The target was a DUF2442 domain-containing protein from Cyanobacteriota.

Target sequence: MLYKITKLTIEADHKLRIFYANESNIVVDFNPIIEKGGVLSKLAAPEFFAQVSIGESGRYIQWPEEIEFCADALWFESHPKDNKFQASNEELLTK

Starting nanobody sequence: QGQLVESGGGLVQPGGSLRLSCADAGDTFSSSALAWYRQAPGKERELVARILLSGRIKYADFVKGRFTISRDNAKSTLYLQMNSLKPEDTAMYYCARAGLGSYIYDYWGQGTRVTVSA

Computed backbone of the complex, before any changes:
């Protein structure tokens, strides 16, 4: 399944509302990503965060400094049960 | 799944060439950001080359045109062609696949050793 992003809106506290062609949307909190450090910490600056754009055919979002996030992966962060490639991860949780 | 298996490492003389391969059985290979990293003894792991989600290719400064990253989506295989090898290139080479996005490489191989010595 290929998810396509059609619109982005910036919300407070480094959150991004992401709209998909399937008429759904999600909110992604980038603070955990910023805390990974390195180049990703640049997302903490409001002027840098505001430079987000939608990549070719809505397949990814991007910022300067080669920062990109996959449309499908962002969807699966909010909808883990829709990820057919993550179906076996529930078995890992059972120990 | 999502296991990455590197191969193609070995012992080579300075000036020689090697081609590293990284096989991935996962179905998301063609839609993932991919990278080669290396780690020399006593040093931190460092980026060698990567293919971004946009399709752009980036190389570390030390590569200076000697290495070429590529992928074959039909075979789900990432390659690193290494030419004009130097002793400083001696390291364990790892392939990595980014699940969520750039700089977040959640899937790593066990590595393949490259030794460049006279």
């Amino acid at each position: 399944m290929l998810y396509k992003i059609t619109k982005l809106t910036i919300e407070a506290d480094h959150k991004l509302r992401i709209f998909y062609a399937n008429e759904s949307n999600i909110v992604v909190d980038f603070n955990p990503i910023i805390e990974k450090g390195g180049v990703l910490s640049k997302l903490a600056a409001p002027e840098f965060f505001a430079q987000v754009s939608i990549g070719e055919s809505g397949r990814y979002i991007q910022w300067p400094e080669e920062i990109e996030f996959c449309a499908d992966a962002l969807w699966f962060e909010s909808h883990p049960k829709d990820n057919k490639f993550q179906a076996s991860n529930e078995e890992l949780l059972t120990k | 799944q999502g296991q990455l298996v590197e191969s193609g490492g070995g012992l080579v003389q300075p000036g020689g060439s090697l081609r590293l391969s990284c096989a991935d059985a996962g179905d998301t290979f063609s839609s993932s950001a991919l990278a080669w990293y290396r780690q020399a003894p006593g040093k931190e792991r460092e980026l060698v080359a990567r293919i971004l989600l946009s399709g752009r290719i980036k190389y570390a400064d030390f590569v200076k045109g000697r290495f070429t990253i590529s992928r074959d989506n039909a075979k789900s295989t990432l390659y690193l062609q290494m030419n004009s090898l130097k002793p400083e290139d001696t390291a364990m080479y790892y392939c990595a696949r980014a699940g969520l996005g750039s700089y977040i490489y959640d899937y790593w191989g066990q590595g393949t050793r490259v030794t460049v010595s006279a």

All structures and changes in binding described here were predicted by computation, not measured.

Here's what lysine 58 to arginine, together with isoleucine 104 to leucine, did to this binder: it raised the predicted affinity. In CDR2, Arg58 lay against target Glu66 and formed a salt bridge with it, just as the lysine had. In CDR3, Leu104 kept the contacts with target Lys36 and Leu40 but gave up the one with Ile33. Both replacements were conservative, and the contacts explained neither the gain nor which one produced it. This variant became the parent, the design on which further replacements were made.

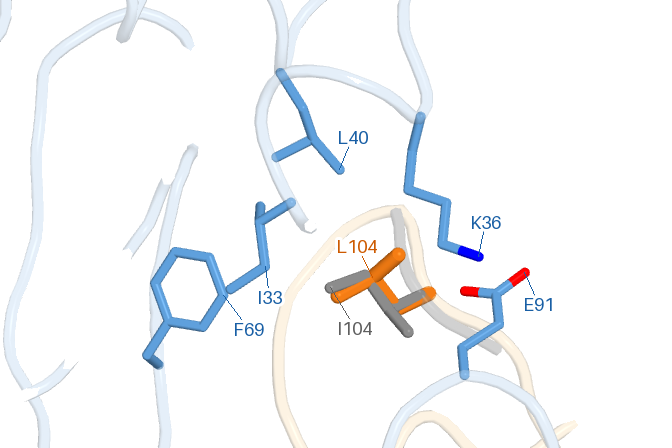
Isoleucine 104 to leucine near target Ile33, Lys36, Leu40 and Phe69, with the old side chain in gray, the new one in orange and target residues in blue. These views use one predicted model apiece and draw its polar contacts as dashes; the description keeps to bonds found in a majority of the models.

Next came leucine 53 to asparagine, and modelled binding worsened. In the parent, this CDR2 leucine rested against target Tyr60, Glu68, Phe69 and Cys70. Asparagine preserved the backbone hydrogen bond to Glu68 but none of that packing. A small polar amide was probably a poor substitute for a hydrophobic side chain beside two aromatic rings and a cysteine. The parent kept Leu53.

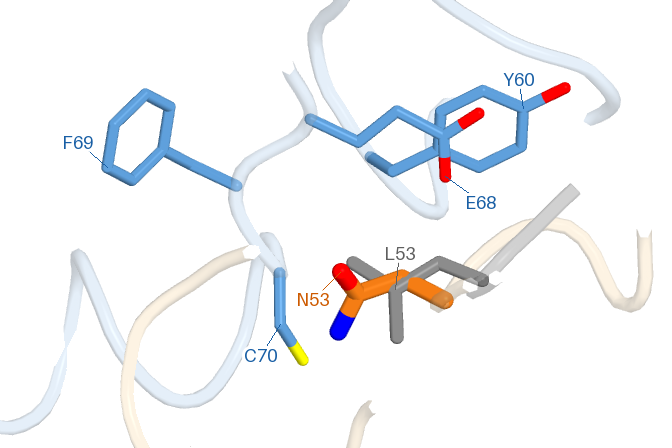
Leucine 53 to asparagine, with target Tyr60, Glu68, Phe69 and Cys70.

With leucine 104 to tyrosine, the binder's computed affinity for the target fell. The tyrosine still met target Lys36, but it traded the contact with Leu40 for one with Phe69. A long, flat ring may have fitted beside Leu40 less well than a compact aliphatic group, and reaching an aromatic neighbor apparently did not make up for it. Leu104 stayed.

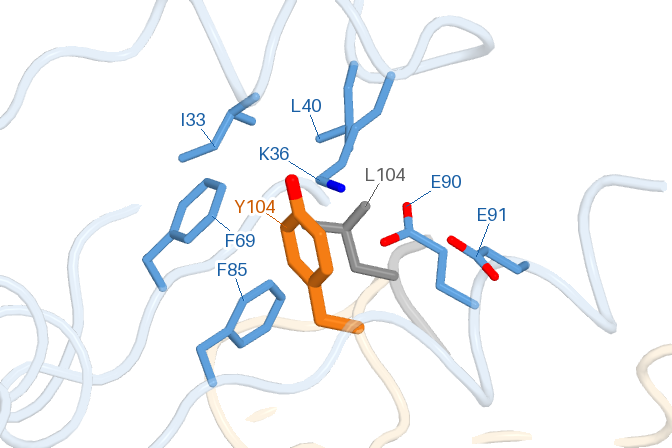
Leucine 104 to tyrosine, among target residues including Lys36, Leu40 and Phe69.

For binding to the target, serine 54 to isoleucine was predicted to be strongly detrimental. Ser54 in CDR2 had touched target Tyr60 and hydrogen-bonded to Glu68 through both its backbone and its side chain. The variant could not be placed reliably on the target, so its contacts were unknown. Isoleucine has no hydroxyl to offer a carboxylate, and its branched bulk may also have crowded the site. It was not carried forward.

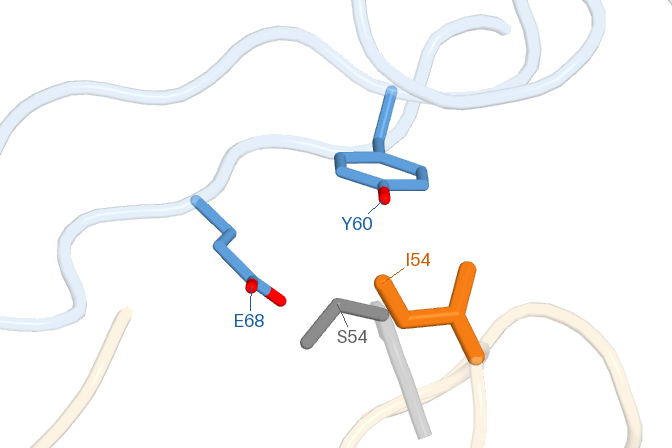
Serine 54 to isoleucine, overlaid on the parent's pose beside target Tyr60 and Glu68.

The leucine 52 to proline variant, modelled against the target, showed a loss in affinity. The parent's Leu52, also in CDR2, lay across target Glu66 and Glu68, whereas proline only grazed Glu68. Glutamates have methylene groups that a leucine can cover, and the short proline ring probably lacked the reach. Proline also restricts the backbone, which could have strained the loop. The parent was unchanged.

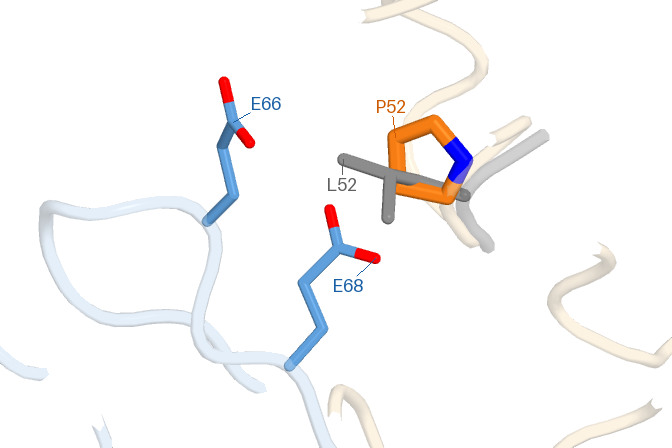
Leucine 52 to proline, with target Glu66 and Glu68.

Here's what pairing glycine 101 to tyrosine with tyrosine 103 to phenylalanine did in CDR3: it lowered the expected affinity. Gly101 had only brushed target Glu68 and Phe69, while Tyr101 packed against Ile33, Lys36 and Phe69. Phe103 held on to target Val39 and Ile67, but lost Leu40 and the hydrogen bond to the Glu65 backbone.

Elsewhere, binder Leu52 came away from target Glu68, binder Leu104 left target Leu40, and binder Leu100 lost its backbone hydrogen bond with target Cys70. The new packing thus came with losses across both loops, though the blame could not be assigned to either replacement alone. Neither was kept.

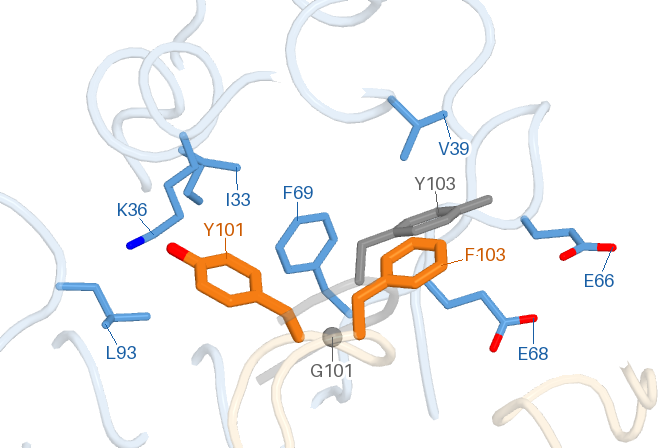
Glycine 101 to tyrosine and tyrosine 103 to phenylalanine, with target residues including Ile33, Lys36, Val39 and Phe69.

When the replacement was leucine 104 to arginine, predicted binding worsened. The packing against target Lys36 and Leu40 disappeared, and the arginine put its positive charge close to that of Lys36. Two hydrogen bonds also went, from binder Leu100 to target Cys70 and from binder Tyr103 to target Glu65. Charge repulsion plausibly unsettled CDR3 beyond the replaced residue, and the parent retained its leucine.

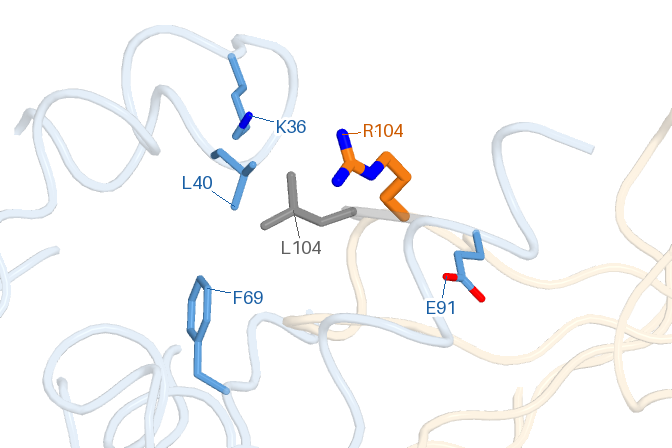
Leucine 104 to arginine, with target Lys36, Leu40, Phe69 and Glu91.

With serine 54 to leucine and tyrosine 103 to tryptophan, computed affinity fell sharply. Leu54 still touched target Tyr60 but made neither of the serine's hydrogen bonds to Glu68. Trp103 kept the tyrosine's contacts and added a hydrogen bond to the backbone of target Glu66. Binder Leu104 picked up target Phe69, while binder Leu100 lost its backbone bond with target Cys70. Given the earlier isoleucine result, losing Ser54 was a likely contributor, although this pair alone could not establish that. Both replacements were dropped.

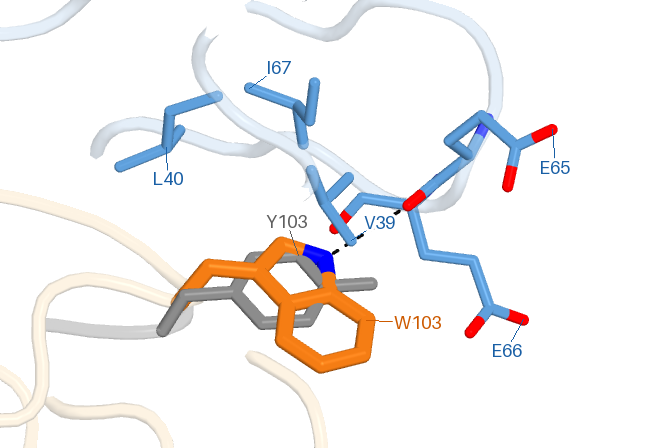
Tyrosine 103 to tryptophan in the double variant, with target Val39, Leu40, Glu65, Glu66 and Ile67.

For modelled binding, leucine 100 to aspartate was severely detrimental. In the parent, this CDR3 leucine sat against target Phe69 and Ala73, and its backbone paired with that of Cys70. No dependable binding pose emerged for the variant. Burying a carboxylate on a nonpolar patch costs it its hydration, and the target's many acidic residues may have made a negative charge even less welcome. Leu100 remained.

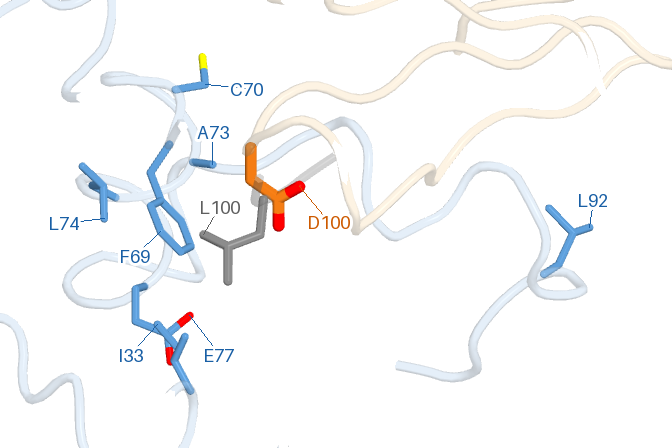
Leucine 100 to aspartate, with target residues including Phe69, Cys70, Ala73, Leu74 and Glu77.

The variant with tyrosine 103 to tryptophan alone gave a predicted loss in affinity. Tryptophan maintained the packing on target Val39, Leu40 and Ile67 and the hydrogen bond to the Glu65 backbone, and again added one to the Glu66 backbone. These contacts did not account for the loss. The drop was smaller than when Leu54 accompanied it, which pointed to position 54 as the source of that pair's extra damage. The parent kept Tyr103.

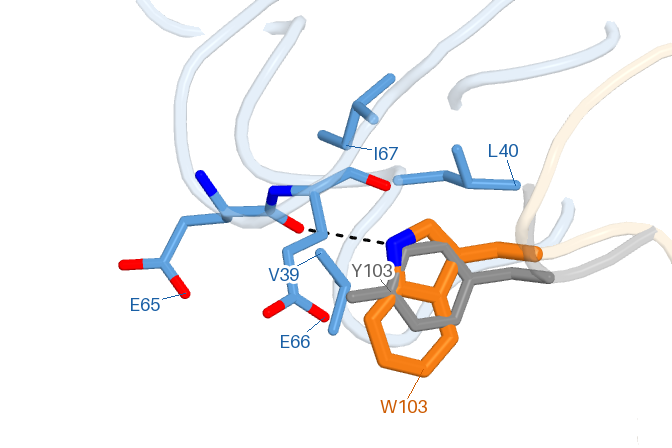
Tyrosine 103 to tryptophan on its own, with target Val39, Leu40, Glu65, Glu66 and Ile67.

Here's what leucine 53 to phenylalanine did to the binder: it raised the computed affinity. Phe53 retained the backbone hydrogen bond to target Glu68 and packed against Glu68 and Cys70. The leucine's contacts with target Tyr60 and Phe69 were not seen in this model, so the contacts offered no clear reason for the gain. Taken with the asparagine result, it suggested that the site favored a large hydrophobic side chain, perhaps for the broad surface a ring can bury. This variant became the parent, carrying Phe53 along with Arg58 and Leu104.

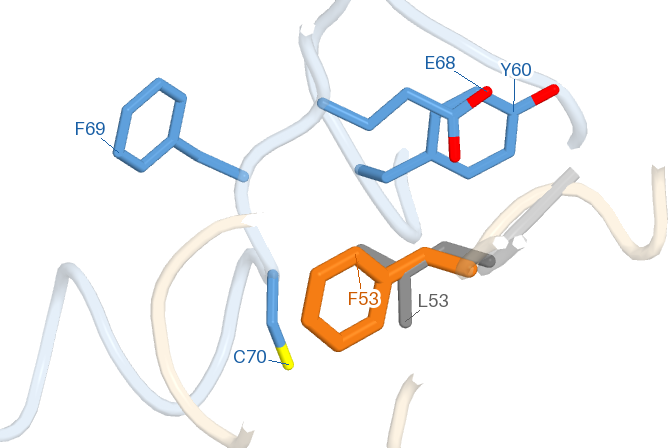
Leucine 53 to phenylalanine, with target Tyr60, Glu68, Phe69 and Cys70.

Serine 32 to glycine and glycine 101 to serine came together, and predicted binding worsened. Position 32 in CDR1 had no consistent contact with the target before or after. Ser101 hydrogen-bonded to the backbone of target Glu68 and packed against Phe69, both of which the glycine had merely skimmed, but the binder shifted on the target. A side chain at 101 may have displaced CDR3, or a glycine at 32 may have loosened CDR1. The effects could not be separated, and neither replacement was retained.

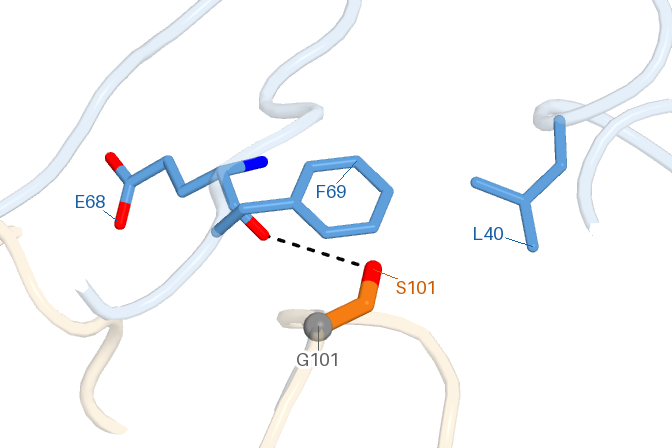
Glycine 101 to serine, with target Leu40, Glu68 and Phe69.

With serine 102 to tyrosine, the expected affinity fell steeply. The parent's Ser102 held CDR3 close to a target strand, hydrogen-bonding to the backbones of Glu66 and Glu68 and pairing its own main chain with that of Glu68. The prediction found no trustworthy arrangement for the tyrosine variant. Tyrosine also has a hydroxyl, but at the far end of a ring that probably could not fit where the chains approached so closely. Ser102 was kept.

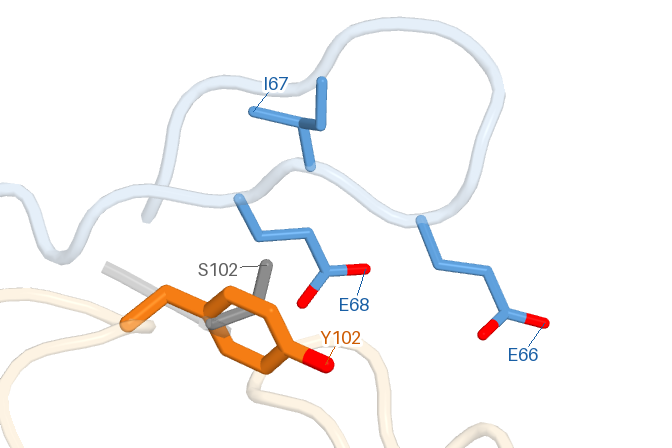
Serine 102 to tyrosine, with target Glu66, Ile67 and Glu68.

For binding to the target, serine 102 to arginine was computed to be highly detrimental. Here too the binder's placement was uncertain, leaving no contacts to compare. A positive charge might seem suited to target Glu66 and Glu68, but the serine had been bonding to their backbones rather than their carboxylates. Both replacements at 102 suggested that small size and short hydrogen-bonding reach mattered most there. The parent stood.

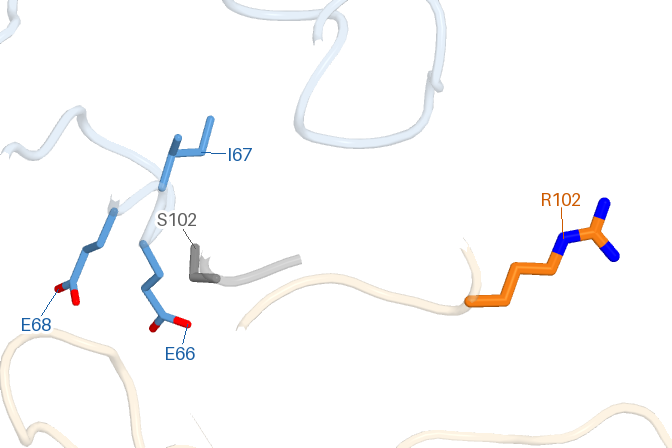
Serine 102 to arginine, superimposed on the parent's pose beside target Glu66, Ile67 and Glu68.

The arginine 58 to lysine variant, modelled against the target, showed essentially no change in affinity. In this parent's model, Arg58 lay against target Glu66 without a salt bridge, while lysine made both the contact and the bridge. Either positive side chain appeared to serve. Because this undid half of the first variant at no clear cost, it hinted that Leu104 had supplied that early gain, although the background now included Phe53. Arg58 stayed in the parent.

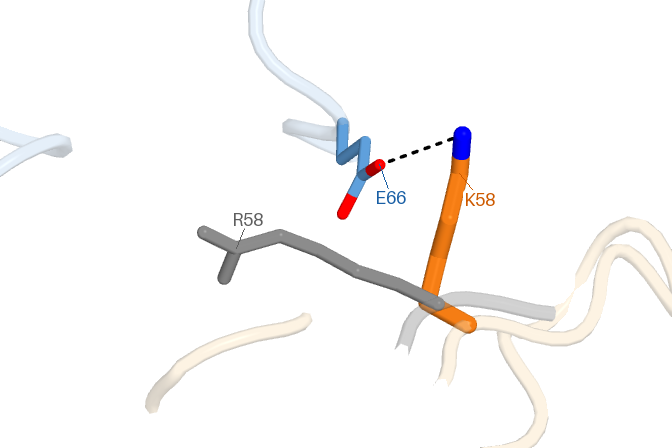
Arginine 58 to lysine, with target Glu66.

Here's what alanine 33 to isoleucine did: it raised the binder's predicted affinity. Ala33 in CDR1 had made no lasting contact with the target, and isoleucine only just reached target Glu68. The other changes were indirect. Target Ile67 gained a contact with binder Ser102 and lost one with binder Tyr103, and binder Arg56 gave up its salt bridge to target Glu68. The larger side chain may have supported the neighboring loops in a better arrangement, but the contacts did not settle the cause. Binder Ile33 was carried forward.

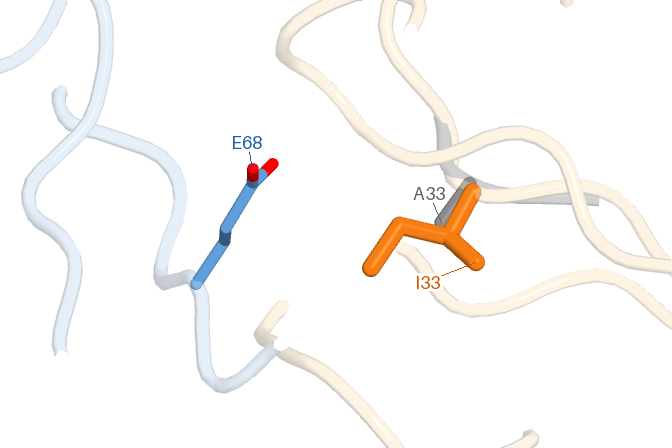
Alanine 33 to isoleucine, with target Glu68.

The variant carrying alanine 33 to isoleucine was the best design overall, with a confidently modelled interface and far better predicted binding than the starting nanobody. It combined that replacement with leucine 53 to phenylalanine, lysine 58 to arginine and isoleucine 104 to leucine.

Final sequence: QGQLVESGGGLVQPGGSLRLSCADAGDTFSSSILAWYRQAPGKERELVARILFSGRIRYADFVKGRFTISRDNAKSTLYLQMNSLKPEDTAMYYCARAGLGSYLYDYWGQGTRVTVSA

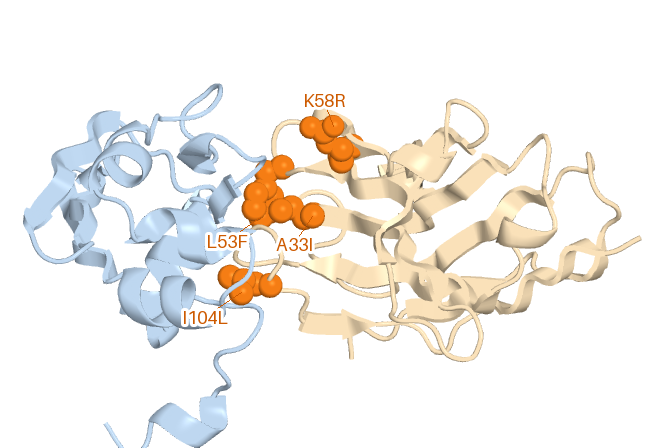
The whole final complex, with the target in pale blue, the binder in pale orange and the side chains that differ from the start as orange spheres.

Overall, the predictions favored a binder that gripped the target from Glu65 to Cys70 with hydrogen bonds and surrounded them with hydrophobic packing. At the center, they favored small serines at binder positions 54 and 102, both bonded to target Glu68. Around these, in the final model, binder Phe53 covered target Tyr60, Glu68, Phe69 and Cys70, and binder Leu52 lay across target Glu66 and Glu68. Binder Leu100 met target Phe69, Ala73 and Leu74 while pairing with the Cys70 backbone. Against the target helix bearing Lys36, Val39 and Leu40, the preferred binder residues were tyrosine at 103 and leucine at 104. Binder Arg50 and either arginine or lysine at 58 complemented target Glu66, and isoleucine was favored over alanine at binder position 33.

The changes the predictions most disfavored were bulky residues at binder positions 54 or 102 and aspartate at 100. Lesser losses came with proline at 52, asparagine at 53, tryptophan at 103, and tyrosine or arginine at 104. Glycine looked the safer choice at 101, though it was only ever replaced alongside another residue. Extra contacts alone were a poor guide, since several variants that made new ones were still predicted to bind less well.